A tyrosine on one of the target's helices marked this site, with a loop on one side and an exposed strand edge on the other. The target was a pyruvate/ketoisovalerate oxidoreductase catalytic domain-containing protein from the TACK group, possibly just one domain of it. All structures and binding effects here were computed, not measured.

Target sequence: MASREEGRFRVMASGRGGLGVIELGNFIAYYMMAEGKRASVVPVYGPQTRGGKVEVMVVGATGSVDNPIPTSFDALIAVDSPALESLGRVVEGGFIIYNEPLVKAARNGRVREFSAEGTRIAEELGAGKLREPRVLTSAALFGAFLAALGGDAYVENPVRAALAGRPPEIVELNVEAARRGYRSLKGPL

Starting binder: MIVRIELEKVDGNLRLIVTLIDDDDDDDDGKIVAQLTYEFPDDNLEKFNEVLRLAQEQIYDYLQ

Structure prediction before any mutation:
């Protein structure tokens, strides 16, 4: 589809600490590299005194780098409620994935809207195995993101690449979270 | 202050480019204050990921 400028695709993931937002950016970056693109990742941290907002902007491109800090996005992954401040930055033809129930879908009808229960998947998989099961939310929402793009079953390869060097049990939990996230996508809403 | 991390794979190598950008100038794209490039053979993905994580953690610590 030639809906984007010469293979450029801009994604924002926004939430709070503890949900793996930065790692989600890494999964997306590895996905973009597997598609033959250069990936640019810009993490943004809010004030830590308030359980701060954590965001990551990822741009995949096949051509030369231009403005590294986009003001609008082709996709928004709303990992937690701070993401609701950025709904208007999603371009027409773009989409939003809401991490329900942590983020209630706005349903304003302006762009395509999807949901996935990424944190529920994370808690189910990580309970009794991880000290902080909710960190698996990133992988689940990455899987949902690939489903929303219309991509197929390659969810595990970017996850394994991004987690190379981590304990095998951690890698496999993230892979399974991504698989469940991929299958869990609901929408358009 | 903005940190851009670029990842690419070129001919059997993984490249990581970390750019520190001062965004205090009005509507400019910002000014590059520092840029570091790391390069690894693509069969050393674990080391590449280690450096990536350290770069991301240093950004977090710096902003504290």
């Amino acid at each position: 589809m030639a809906s984007r400028e010469e293979g450029r695709f801009r994604v924002m993931a926004s939430g709070r600490g503890g949900l793996g937002v930065i790692e989600l950016g890494n999964f997306i970056a590895y996905y973009m590299m597997a598609e033959g693109k250069r990936a640019s990742v810009v993490p943004v941290y809010g004030p830590q005194t308030r359980g701060g907002k954590v965001e990551v902007m990822v741009v995949g491109a096949t051509g030369s780098v231009d403005n590294p800090i986009p003001t609008s996005f082709d996709a928004l992954i709303a990992v937690d409620s701070p993401a609701l401040e950025s709904l208007g930055r999603v371009v027409e033809g773009g989409f939003i994935i809401y991490n329900e129930p942590l983020v209630k879908a706005a349903r304003n009808g302006r762009v395509r809207e999807f949901s996935a229960e990424g944190t529920r998947i994370a808690e189910e998989l990580g309970a009794g195995k991880l000290r902080e099961p909710r960190v698996l939310t990133s992988a689940a929402l990455f899987g949902a993101f690939l489903a929303a793009l219309g991509g197929d079953a390659y969810v595990e390869n970017p996850v394994r690449a991004a987690l190379a060097g981590r304990p095998p049990e951690i890698v496999e939990l993230n892979v399974e979270a991504a698989r469940r996230g991929y299958r869990s996508l609901k929408g358009p809403l | 202050m903005i940190v851009r991390i670029e990842l690419e794979k070129v001919d059997g190598n993984l490249r990581l480019i970390v750019t520190l950008i001062d965004d205090d100038d009005d509507d400019d794209d910002g000014k590059i204050v520092a840029q570091l490039t790391y390069e690894f053979p693509d069969d050393n993905l674990e080391k590449f990921n280690e450096v990536l994580r350290l770069a991301q953690e240093q950004i977090y610590d710096y902003l504290q």

This 64-residue minibinder paired its first strand with the target's strand, through backbone hydrogen bonds to A39 and V41. Its helix lay across that tyrosine, Y30.

The first variant combined N49Y and L52F on the binder's helix. N49 had hydrogen-bonded to the target's Y30 and the backbone of A161, A162 and A164, while L52 only grazed the target's N26. The way I see it, the pair was a large loss for predicted binding. No reliable pose emerged. A bulky ring probably could not replace asparagine's compact hydrogen bonding, though either swap could have been responsible.

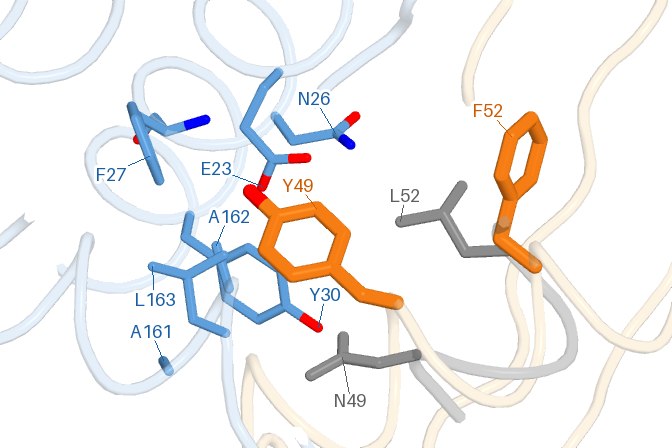
N49Y and L52F overlaid on the earlier pose, with old side chains in gray, new ones in orange and target residues, including N26, Y30 and A162, in blue. Only one of the repeated predictions is pictured each time, with dashes for its possible hydrogen bonds; some don't hold up in repeat predictions, and the text doesn't count them.

Next came I5F and Y62F. The binder's I5 had made a backbone hydrogen bond with the target's V41, and Y62 had no lasting target contact. Of note, this pair greatly improved predicted affinity, making it the best design so far. F5 kept the bond and also packed against the target's P43, while F62 stayed off the interface. The target's Y30 gained the binder's L7 as a neighbor and lost L45. An aromatic ring against proline is a plausible explanation, but neither swap was tested alone.

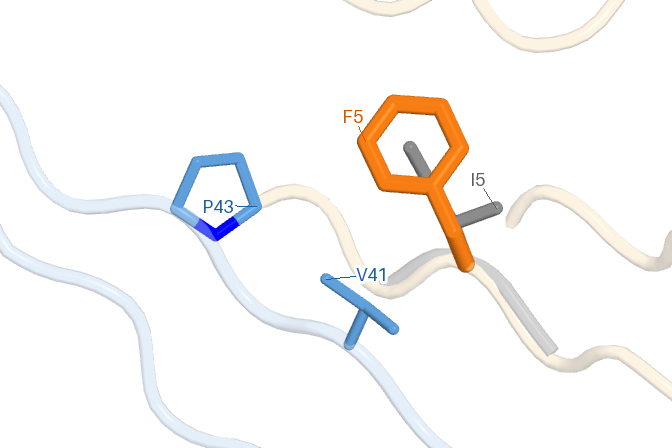
I5F beside the target's V41 and P43.

E8I replaced a binder glutamate that lay against the target's R38 and formed a salt bridge with it. For this variant, modelled binding strength shrank sharply. The complex could not be placed with confidence. Isoleucine suits strands but cannot pair with a positive charge, which suggests the salt bridge mattered.

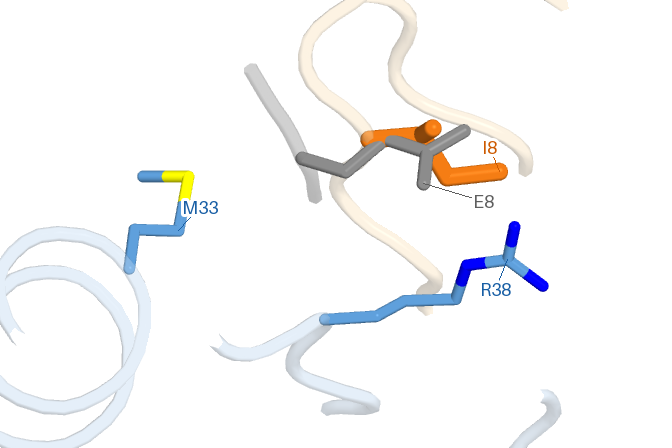
E8I overlaid on the earlier pose, near the target's M33 and R38.

E6Y and Q56H came together. The binder's E6 had rested on the target's S40, and Q56 had hydrogen-bonded to the target's N26. Computed binding deteriorated badly versus the best design so far, leaving no dependable pose. Tyrosine may have crowded the strand, or histidine may have lacked glutamine's reach.

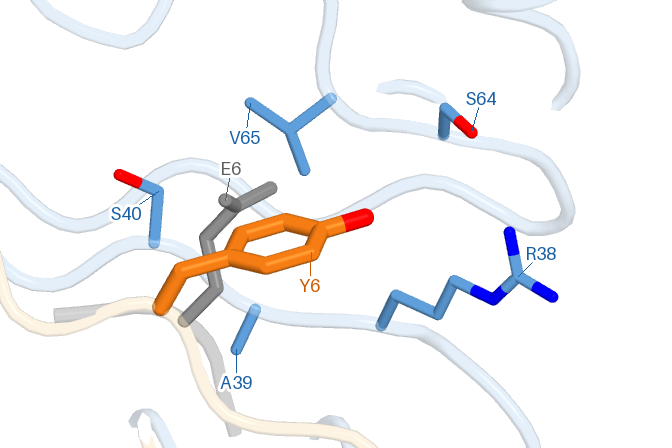
E6Y near the target's R38, S40 and V65.

R4W changed a binder arginine that lay across the target's S40 and V42. As I read it, this was a large loss for predicted binding. No convincing arrangement was found, perhaps because a rigid double ring could not fit where a flexible chain had.

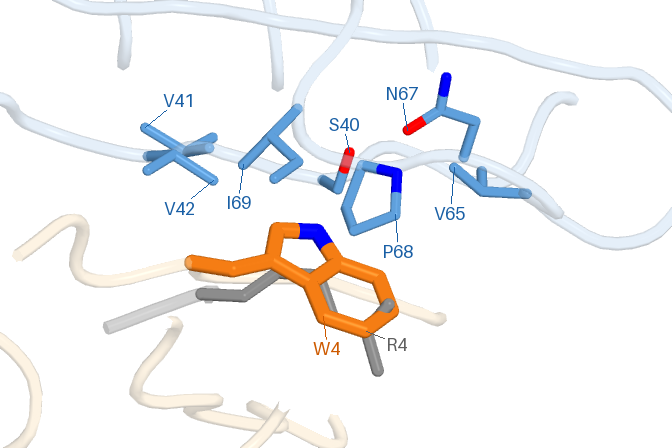
R4W among the target's S40, V42, V65 and P68.

I2E altered the binder isoleucine that packed against the target's I69. This swap greatly weakened expected affinity, and the pose became uncertain. A charged group that prefers water was probably a poor partner for that hydrophobic side chain.

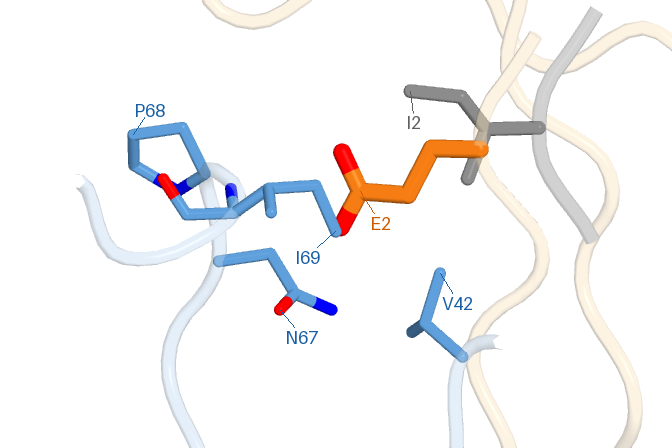
I2E overlaid on the earlier pose, near the target's V42, P68 and I69.

Another variant paired L7D with L63F. The binder's L7 had packed on the target's Y30 and M33 and made a backbone hydrogen bond with A39, whereas L63 just brushed the target's Q48. Predicted binding strength fell steeply, with no trustworthy pose. I suspect aspartate was ill-suited to leucine's hydrophobic surroundings, although L63F may have contributed.

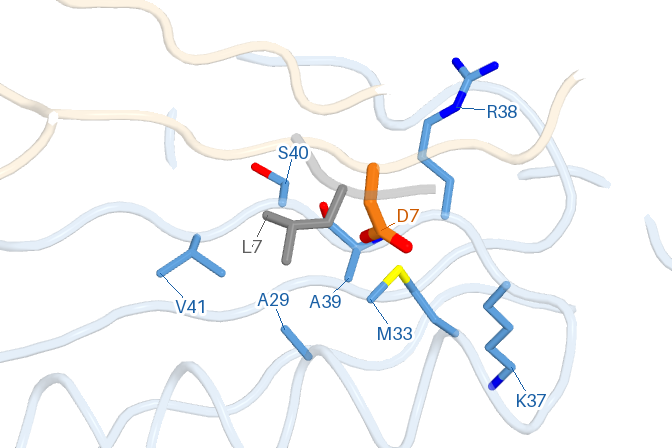
L7D overlaid on the earlier pose, near the target's A29, M33 and A39.

Q56L revisited the binder glutamine that hydrogen-bonded to the target's N26. Against the best design so far, modelled binding was far worse, and the binder found no settled position. Leucine's side chain cannot hydrogen-bond, so this lone swap pointed to a need for a well-placed polar group.

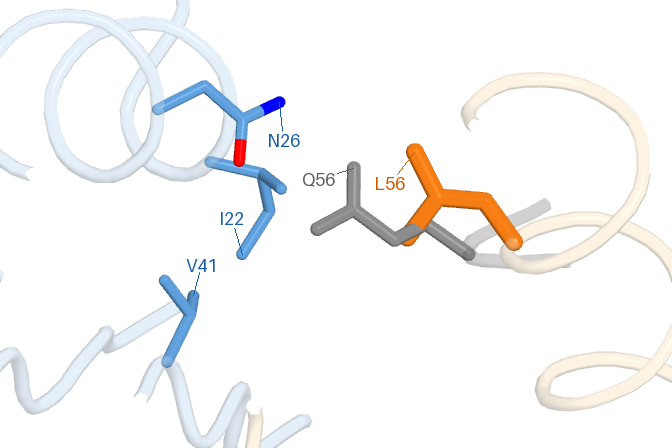
Q56L overlaid on the earlier pose, near the target's I22, N26 and V41.

R4Q returned to the binder arginine lying over the target's S40 and V42. To my eye, this was a clear gain for predicted binding, and it became the best design so far, retaining F5 and F62. Q4 hydrogen-bonded to the target's S40 and packed on V42 and P68, while the binder's E6 gained a salt bridge with the target's R38. A smaller, uncharged side chain may simply have fitted better.

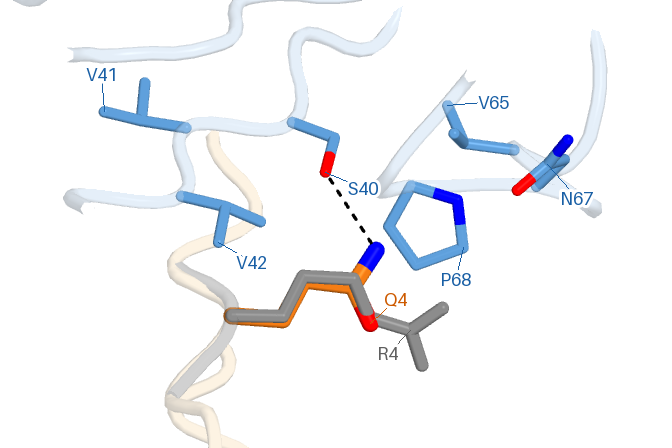
R4Q among the target's S40, V42 and P68.

F5Y and L7S followed. The binder's F5 and L7 had bonded to the target's backbone at V41 and A39, with F5 packing on its P43 and L7 on its Y30 and M33. Together the swaps greatly weakened computed affinity. Both backbone bonds survived, and Y5 packed on V41 as well as P43. S7 still touched M33 but no longer reached Y30, so lost hydrophobic packing was a likely cause.

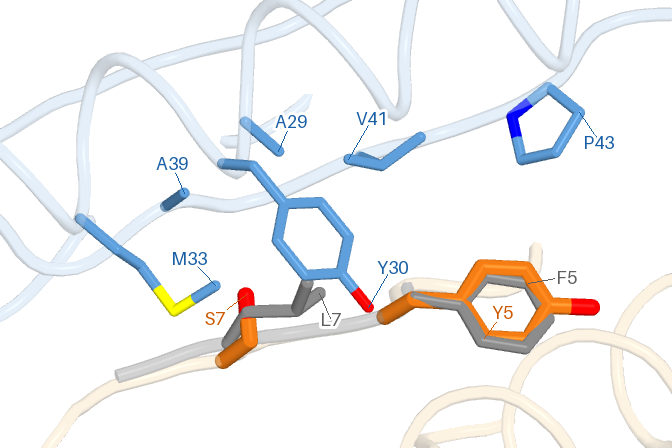
L7S and F5Y with the target's Y30, M33, V41 and P43.

F5Y was then paired with I2M. The binder's I2 had touched the target's I69, and F5 had met the target's V41 and P43. For this variant, predicted binding strength stayed about the same, so the swaps were not kept. M2 preserved the hydrophobic contact, and Y5 again packed on V41 and P43, though the binder's E6 lost its salt bridge. Since tyrosine was tolerated here, L7S looked the likelier cause of the previous drop.

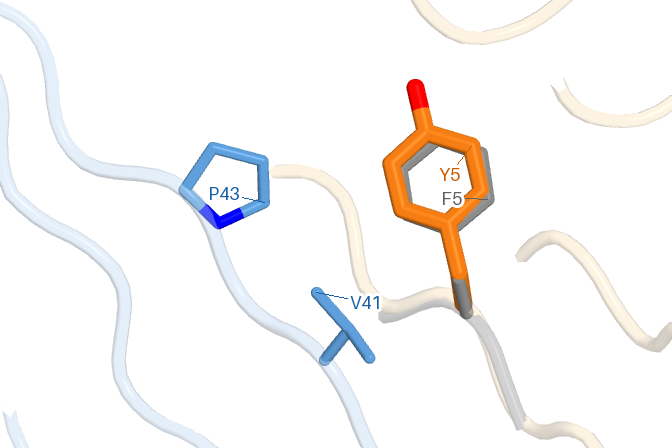
F5Y beside the target's V41 and P43.

E46P changed a glutamate in the binder's helix that rested on the target's A164 and G165. Modelled binding held steady versus the best design so far, and E46 stayed. Proline touched the same residues, suggesting that the charge contributed little. Helices often tolerate proline near their start, which may explain why it fitted.

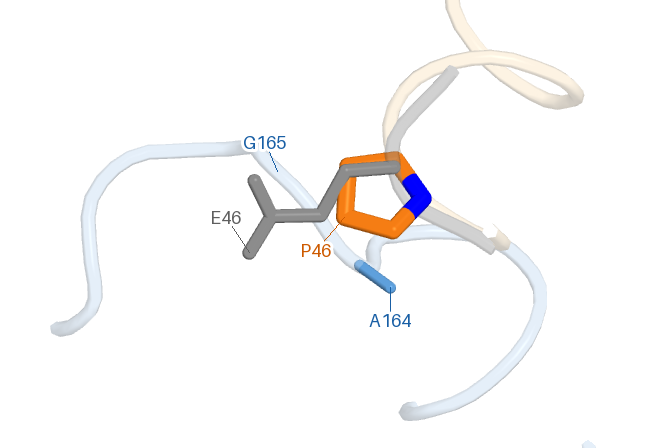
E46P against the target's A164 and G165.

K9A shortened a binder lysine that only skimmed the target's M33. The way I see it, this was a large loss for expected binding. No credible pose remained, a result that such a faint contact does not explain.

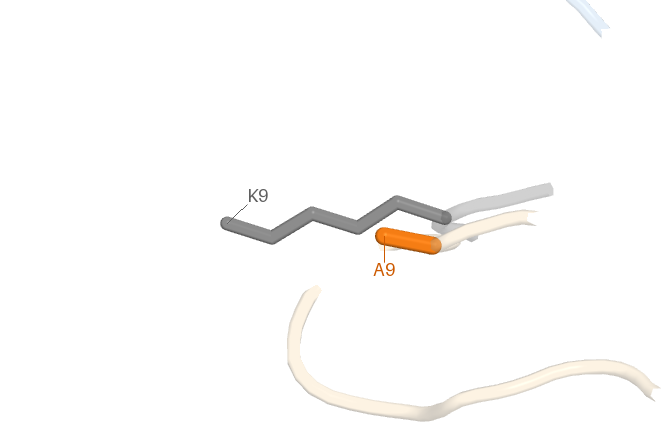
K9A overlaid on the earlier pose, with no target residue close enough to be drawn.

E46Q removed the charge from the binder glutamate beside the target's A164 and G165. This left predicted affinity essentially as it was, and the swap was not adopted. Q46 touched only G165, again suggesting an undemanding position.

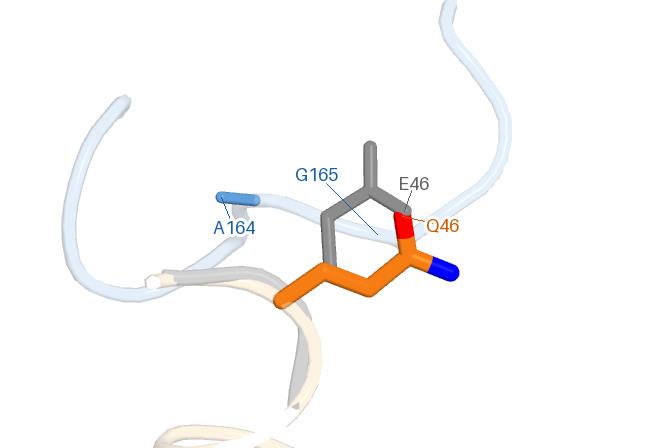
E46Q beside the target's A164 and G165.

Q4I replaced the binder glutamine that hydrogen-bonded to the target's S40 and packed on V42 and P68. Computed binding strength persisted at about the same level, so Q4 remained. I4 kept the packing without the hydrogen bond. The binder's F5 gained contact with the target's V41, while E6 lost its contacts with the target's R38 and S40. Across the swaps at this position, moderate size seemed to matter more than polarity.

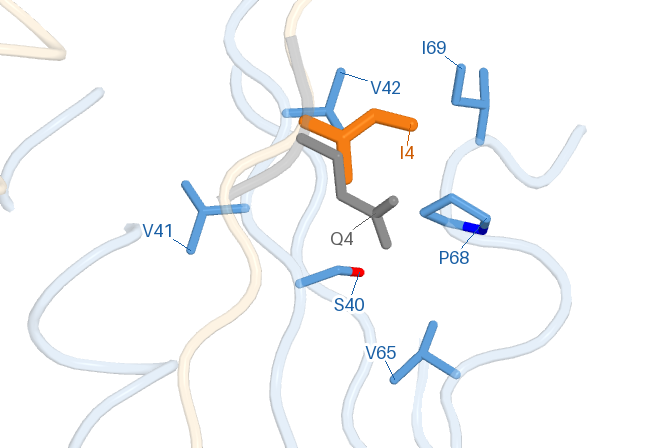
Q4I among the target's S40, V42 and P68.

I2D was combined with L14M. The binder's I2 had packed on the target's I69, while L14, on the binder's second strand, had no regular target contact. Predicted binding deteriorated severely versus the best design so far, and no clear pose formed. That echoed I2E and fitted a dislike of negative charge here, although L14M was never tested separately.

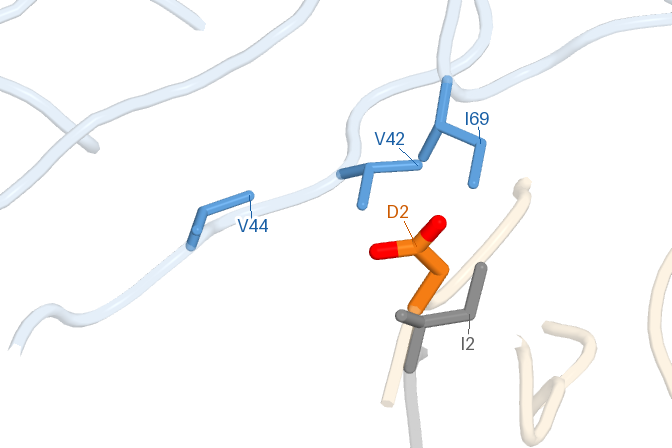
I2D overlaid on the earlier pose, near the target's V42, V44 and I69.

The best design overall carried R4Q, I5F and Y62F. It had a confidently modelled interface and far better predicted binding than the start.

Final binder: MIVQFELEKVDGNLRLIVTLIDDDDDDDDGKIVAQLTYEFPDDNLEKFNEVLRLAQEQIYDFLQ

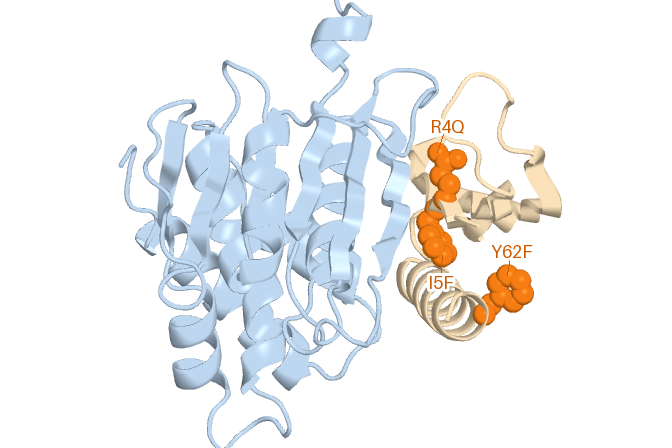
The final complex, with the target in pale blue, the binder in pale orange and side chains that differ from the start as orange spheres.

For this target, the predictions favored a binder strand paired with its A39 and V41. Along that strand, they favored a hydrophobic side chain at position 2 for the target's I69, a medium-sized one at 4 near V42 and P68, and an aromatic ring at 5 against P43. They also favored leucine at 7 for the target's Y30 and M33, and glutamate at 8 for R38.

On the binder's helix, the models favored keeping N49 for the target's Y30 and nearby backbone, and Q56 for the target's N26. The binder's L45, F48, L52 and Y60 supplied further packing, while position 46 accepted varied side chains. The predictions argued against acidic residues at binder position 2, tryptophan at 4, small polar or acidic residues at 7, and hydrophobic replacements at 8 or 56. They also favored keeping the binder's K9, for reasons the contacts did not reveal.